# A nanobody against ribosomal protein uS10

The target is small ribosomal subunit protein uS10.

Target sequence: MQNQRIRIRLKAFDHRLIDQATAEIVETAKRTGAQVRGPIPLPTRKERFTVLISPHVNKDARDQYEIRTHLRLVDIVEPTEKTVDALMRLDLAAGVDVQISLG

Starting nanobody, numbered sequentially along the chain: DVQLVESGGGLVQAGGSLRLSCAASGFTPGKYVEYWGRQAPGKGREWVSGISWNGIIHAYAKSVKGRFTISRDNAKNTLYLQMNNLKPEDTALYYCAREDVDNPGEPYWGQGTQVTVSS

Structure prediction before any mutation:
Amino acid sequence: MQNQRIRIRLKAFDHRLIDQATAEIVETAKRTGAQVRGPIPLPTRKERFTVLISPHVNKDARDQYEIRTHLRLVDIVEPTEKTVDALMRLDLAAGVDVQISLG
Amino acid sequence: DVQLVESGGGLVQAGGSLRLSCAASGFTPGKYVEYWGRQAPGKGREWVSGISWNGIIHAYAKSVKGRFTISRDNAKNTLYLQMNNLKPEDTALYYCAREDVDNPGEPYWGQGTQVTVSS
Repeated sequence: MQNQRIRIRLKAFDHRLIDQATAEIVETAKRTGAQVRGPIPLPTRKERFTVLISPHVNKDARDQYEIRTHLRLVDIVEPTEKTVDALMRLDLAAGVDVQISLG
Repeated sequence: DVQLVESGGGLVQAGGSLRLSCAASGFTPGKYVEYWGRQAPGKGREWVSGISWNGIIHAYAKSVKGRFTISRDNAKNTLYLQMNNLKPEDTALYYCAREDVDNPGEPYWGQGTQVTVSS
């Protein structure tokens, strides 16, 4: 993949963690001479689920929880040869899932 | 002393799956970026997938995203590439590589394992 685009998808349960990771990724891309489009917040994914506290408890005794997944999309235009290397060396905090597509 | 050994290659029909393994030994403890590359006949080397030293970033070439999954087992010091929905154009010698984050330079390479996808 030469001089196409790098698409970066970030997911996290913690809003602050995803914003920190996104900022580090954008700064790193710019530092390597690439141009950045975004970050674009994607719709927050909401999941509701029911937790049974004990396998021997009545099924009617349960709690409902909501989990929110924050999503960000970053496109890197005109990446340099150093851009991917720099991204792979980042020391991002745990709790963020980052997927990169080179194409 | 350092060694990367790939395994899991073979002949498979289009649409099939293979899981490649890369066992690492002899490396000092440290932070390593790890990745898979491939070389098809008559072509140069192609970067396929990579995983950051702390496992947070997973990167894929566009041609394999959604079909291939990189993973790592730290307890076994082994890198994996799960390859699903294989296509004849995936035919290549697949090799793993490892590079020290603190000493950028020539990466360490494995010998490769052949993957052949028939139509």

All structures and binding outcomes here are computed predictions, and none has been measured.

## CDR2 and the target's loop

Q: What does I56R do in the binder's CDR2?

A: The mutant ranks higher and becomes the running best. Ile56 rests against target Leu92. Arg56 instead hydrogen-bonds to that residue's backbone and lies along target Ala93 and Ala94, keeping the backbone pairing with target Val98. A long side chain with a polar tip plausibly suits this loop. Nearby, binder Ile57 gains contact with target Met88, while binder Ser52 and Trp53 lose contacts.

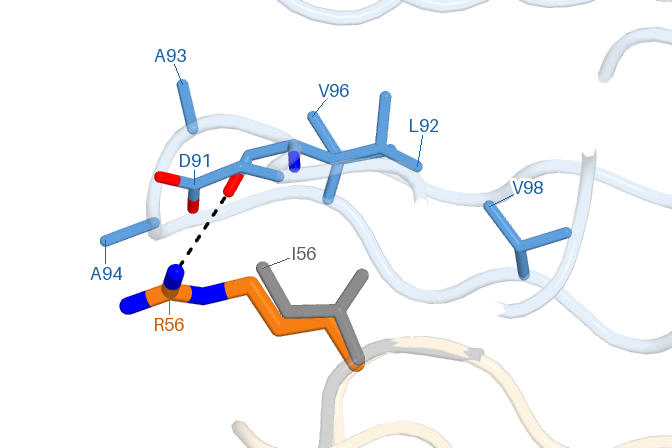
I56R beside target Leu92, Ala93 and Ala94, with the old side chain gray, the new one orange and target residues blue. The close-ups each come from a single predicted structure, whose polar contacts are dashed; only those that persist from model to model count as bonds in the text.

Q: With Arg56 carried forward, how does K31R/S52I/N54Y fare?

A: It ranks far lower, with no reliable bound structure. In the running best, binder Lys31 and Ser52 graze target Asp91 and Met88 respectively, and binder Asn54 hydrogen-bonds to that aspartate. Bulkier residues may crowd the loop, but no single swap can be blamed.

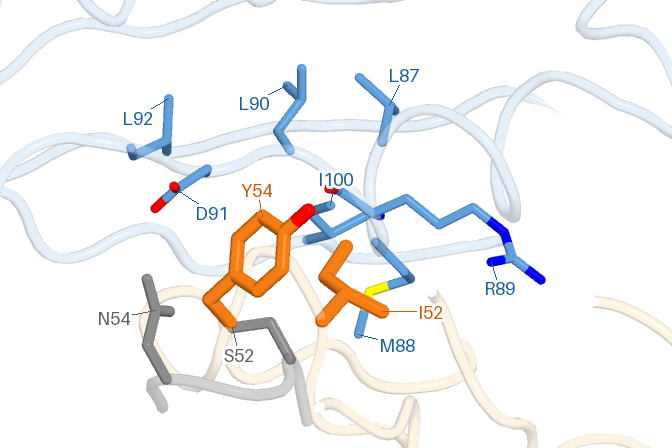
N54Y and S52I overlaid on the earlier pose, near target Met88 and Asp91.

Q: What about V33T/N54D/H58T?

A: This mutant ranks much worse, and its placement is uncertain. Binder Val33 had touched target Met88, a greasy partner less suited to threonine. Binder Asp54 could repel target Asp91, and H58T alters a residue whose backbone pairs with the target strand. Any of these might contribute.

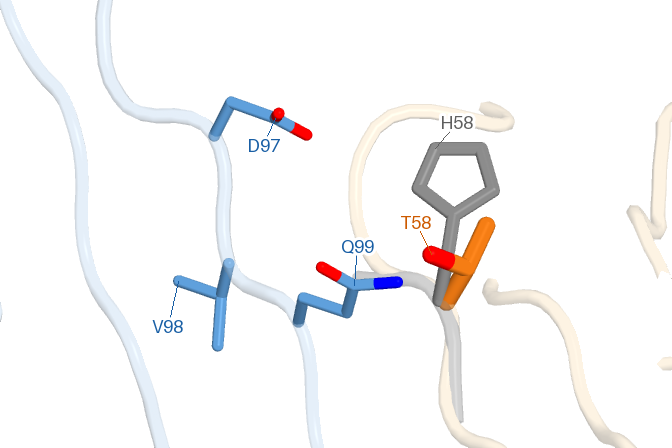
H58T on the earlier pose, beside target Asp97, Val98 and Gln99.

## Position 100 in CDR3, and the CDR2 turn

Q: Does D100Y in CDR3 make a difference?

A: The ranking hardly moves, so Asp100 stays. Both Asp100 and Tyr100 hydrogen-bond to target Arg89 through their backbone, and the ring adds no contact.

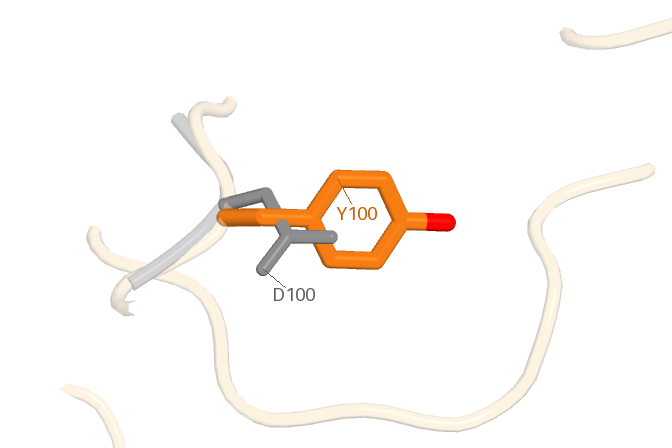
D100Y, with no target residue near enough to draw.

Q: How does I51L/N54L/R56E compare?

A: The predicted effect is strongly negative, and no dependable complex emerges. Binder Ile51 only brushed target Met88. Leucine at binder position 54 cannot make asparagine's hydrogen bond to target Asp91, and Glu56 brings negative charge toward the same loop. Both are plausible costs, though neither is isolated.

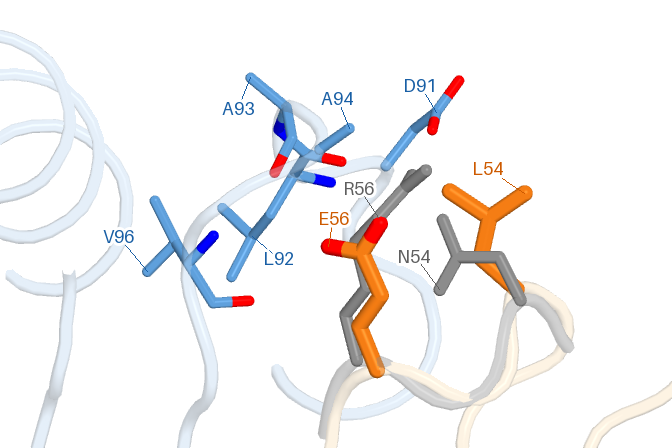
R56E and N54L on the earlier pose, near target Asp91 through Ala94.

Q: What happens when D100R reverses the charge in CDR3?

A: It ranks about level with the running best and is not kept. Binder Arg100 makes the same backbone hydrogen bond to target Arg89, with no evident penalty for their like charges.

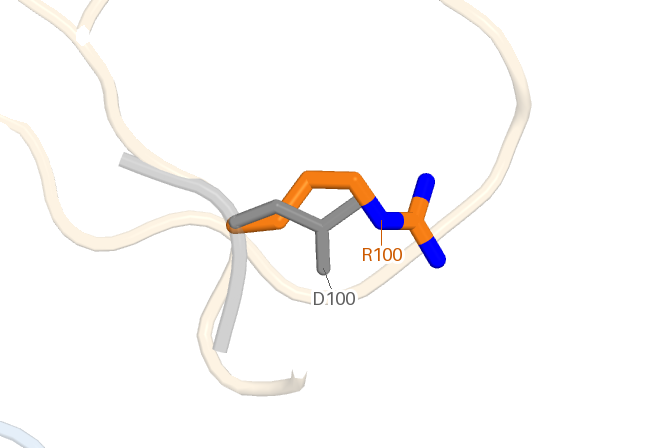
D100R, with no target residue within drawing range.

Q: And lysine, in D100K?

A: Again the effect is neutral, and Asp100 remains. The backbone bond to target Arg89 persists, suggesting that this side chain contributes little to the interface.

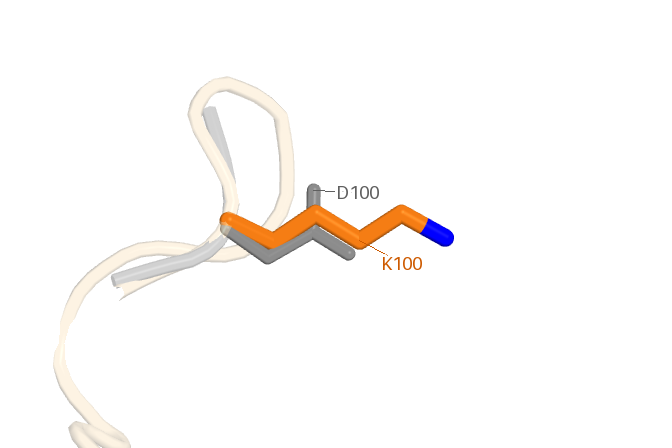
D100K, with no target residue close enough to show.

## His58 and the target strand

Q: How does H58Y, exchanging one ring for another, turn out?

A: It ranks far worse. Binder Tyr58 keeps histidine's backbone hydrogen bonds with target Val98 and Ile100, so these contacts do not explain the drop.

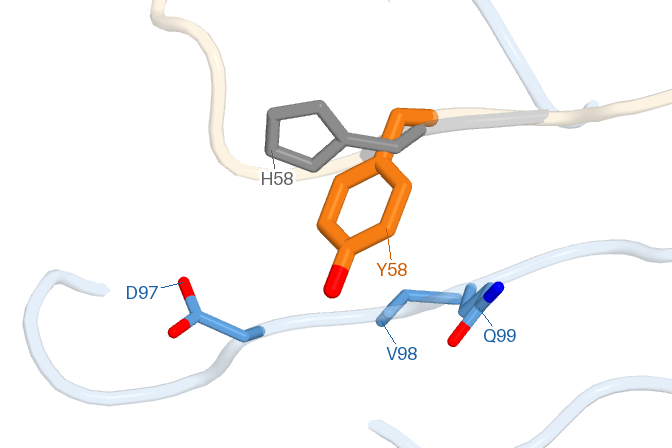
H58Y next to target Asp97, Val98 and Gln99.

Q: Where does K31R/N54D/H58T land?

A: Lower than the running best. Binder Arg31 forms a salt bridge with target Asp91, but binder Asp54 replaces a hydrogen bond to that residue with a nearby like charge. Binder Thr58 preserves the strand pairing, and binder Lys65 gains a hydrogen bond to target Ser101. Repulsion or the loss of histidine may outweigh the gains.

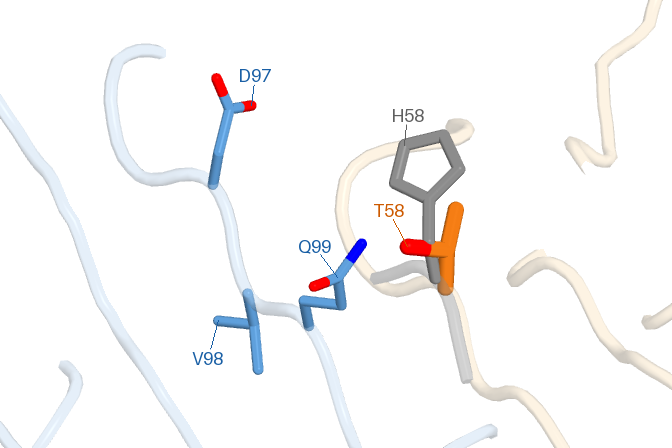
H58T alongside target Asp97, Val98 and Gln99.

## Around target Met88

Q: What is the effect of S52R alone?

A: Strongly negative, leaving no trustworthy binding geometry. Binder Ser52 sits at the edge of target Met88, and arginine is probably too large for the space. Light contact need not mean spare room.

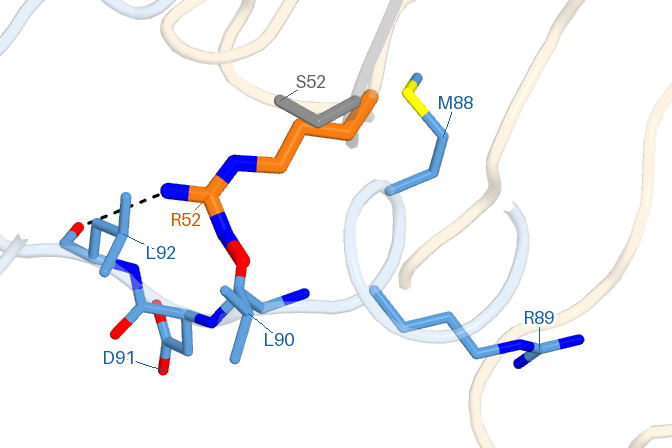
S52R beside the target stretch from Met88 to Leu92.

Q: What comes of adding a side chain with G50E?

A: The mutant ranks much lower. Binder Glu50 presses against target Met88, which glycine scarcely reached. Binder Ser52 and Trp53 also gain contacts, while Asp100 loses its bond to target Arg89. The cost may come from placing a charge against a hydrophobic side chain.

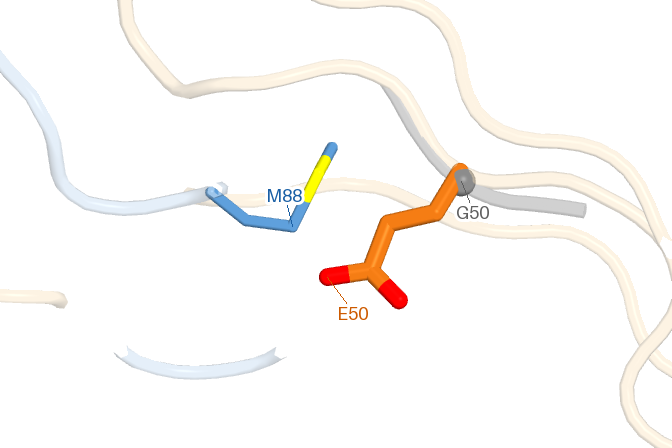
G50E next to target Met88.

Q: How does K31I/I51V/D100E do?

A: It ranks worse. Binder Ile31 loses lysine's faint contact with target Asp91, Val51 still only skims target Met88, and Glu100 lacks the backbone bond to target Arg89. New packing by binder Ser52, Arg56 and Val101 apparently does not compensate, and the responsible swap is unclear.

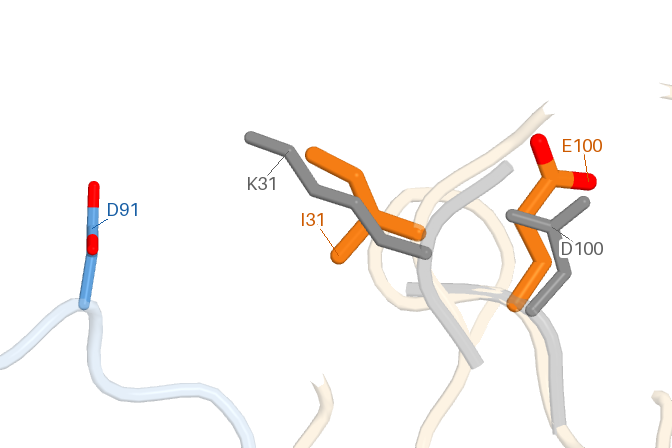
D100E and K31I, shown with target Asp91.

Q: What does E34D/S52N/R56I bring?

A: This mutant ranks better, and all three swaps enter the running best. Binder position 34 has no steady target contact before or after. Asn52 lightly touches target Leu90 as well as Met88, and the restored Ile56 leans on target Leu92, giving up arginine's loop hydrogen bond.

Elsewhere, binder Lys31 gains a salt bridge to target Asp91, and Trp53 settles against target Arg89 and Leu90, although binder Asp100 loses its backbone bond. The loops may sit better together, but no swap can take the credit alone.

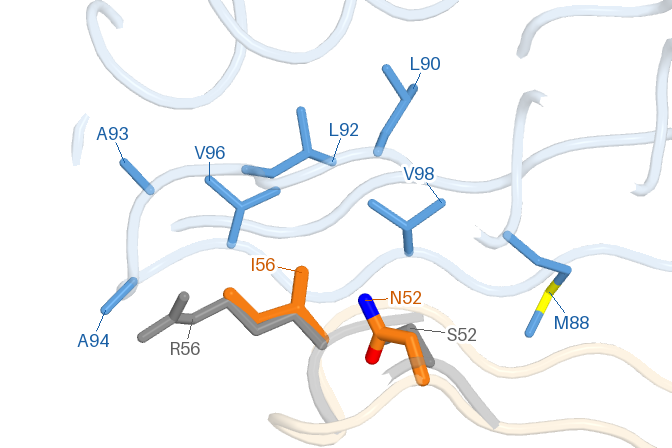
R56I and S52N among target Met88, Leu90, Leu92 and Val98.

## CDR2 along the loop and strand

Q: On this new background, what does H58L do?

A: It ranks far lower and cannot be placed with confidence. In the running best, binder His58 hydrogen-bonds to target Asp97 and lies against both it and target Gln99, besides pairing through its backbone. Leucine lacks a polar side chain, and tyrosine's earlier result suggests that histidine's size and geometry matter too.

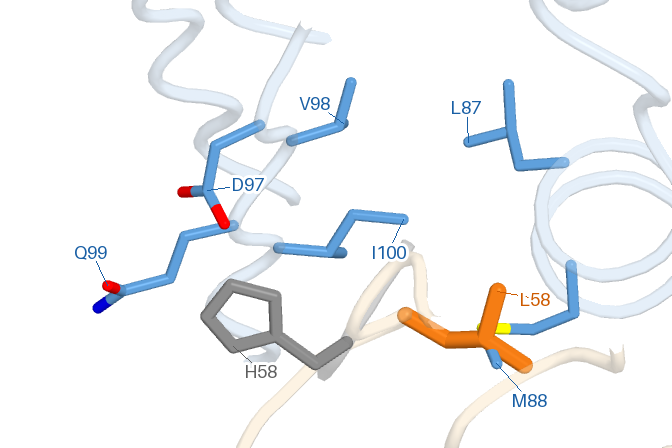
H58L on the earlier pose, near target Asp97 through Ile100.

Q: How about N54I/I56Y/I57V?

A: The effect is sharply negative, with no convincing bound arrangement. Binder Ile57 had nestled among target Met88, Leu90, Leu92, Val98 and Ile100, a hydrophobic patch that valine may fill less well. Replacing binder Asn54 and Ile56, both beside target Leu92, could also disturb the fit.

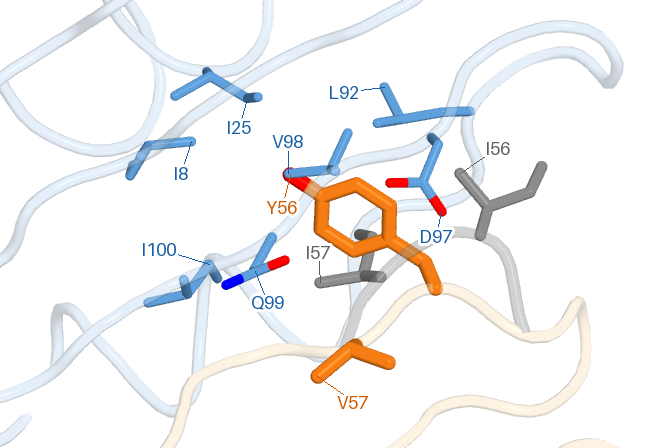
I57V and I56Y on the earlier pose, with target Leu92, Val98 and Ile100.

Q: Where does N52Y/I56V/I57A rank?

A: Far below the running best, with its binding mode unresolved. The swaps trim both binder isoleucines that cover target Leu92 and put a large ring near target Met88 and Leu90. Lost packing and crowding are both possible causes.

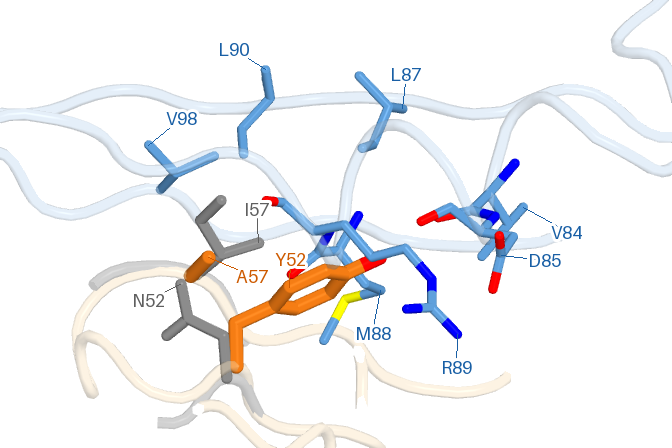
I57A and N52Y on the earlier pose, near target Met88, Leu90 and Val98.

Q: What does N52M do by itself?

A: It ranks much worse and yields no reliable complex. Methionine might seem a match for target Met88 and Leu90, which binder Asn52 only grazes. Taken with the arginine, isoleucine and tyrosine mutants, however, the result suggests that this position needs a small polar residue.

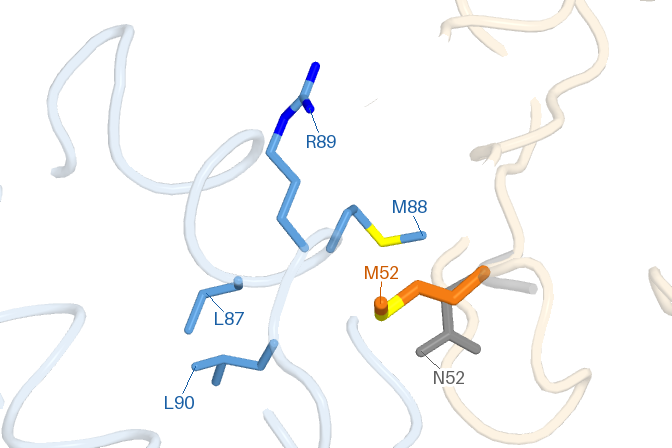
N52M on the earlier pose, beside target Leu87 through Leu90.

Q: What is the outcome of I51L/I56T/H58Y?

A: The predicted effect is large and negative, and the docking is uncertain. Binder Ile51 had little contact with target Met88, while Thr56 offers less hydrophobic surface for target Leu92. Tyr58 replaces the histidine that bonds to target Asp97. H58Y alone ranked far lower on the earlier background, making it a likely contributor.

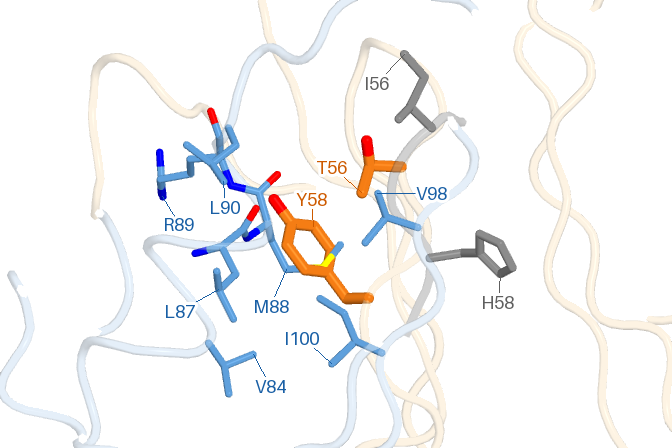
H58Y and I56T on the earlier pose, near target Met88, Val98 and Ile100.

## The whole interface

The overall best design carries E34D/S52N relative to the start, with position 56 back at isoleucine. It ranks far higher than the starting nanobody, and its interface is predicted with confidence.

Final sequence: DVQLVESGGGLVQAGGSLRLSCAASGFTPGKYVDYWGRQAPGKGREWVSGINWNGIIHAYAKSVKGRFTISRDNAKNTLYLQMNNLKPEDTALYYCAREDVDNPGEPYWGQGTQVTVSS

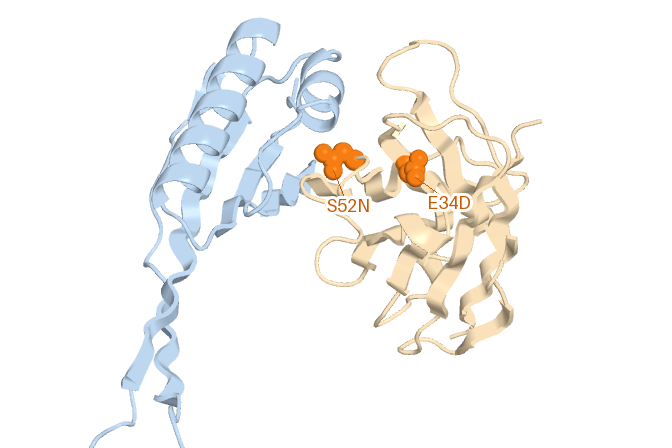
The final complex, with the target pale blue, the binder pale orange and the side chains changed by E34D/S52N as orange spheres.

The predictions favor a binder that pairs with the target's strand. The backbones of binder Ile56, His58, Tyr60 and Lys62 hydrogen-bond along target Val98, Ile100 and Leu102. Hydrophobic side chains support that pairing: binder Ile57 sits in the central patch, while Val33, Ala59 and Trp47 cover target Met88, Ile100 and Leu102 respectively. Binder Trp53 lies across target Arg89 to Asp91, flanked by salt bridges from binder Lys31 to target Asp91 and binder Glu99 to target Arg89.

Within the binder, the predictions favor histidine at 58, glycine over glutamate at 50, and a small polar residue at 52. Position 56 accommodates isoleucine or arginine, depending on its neighbors, and position 100 tolerates tyrosine, arginine or lysine without benefit. They argue against bulk at 52 and, on the weaker evidence of combined swaps, against shrinking Ile57 or replacing Asn54 with an acidic or hydrophobic residue beside target Asp91.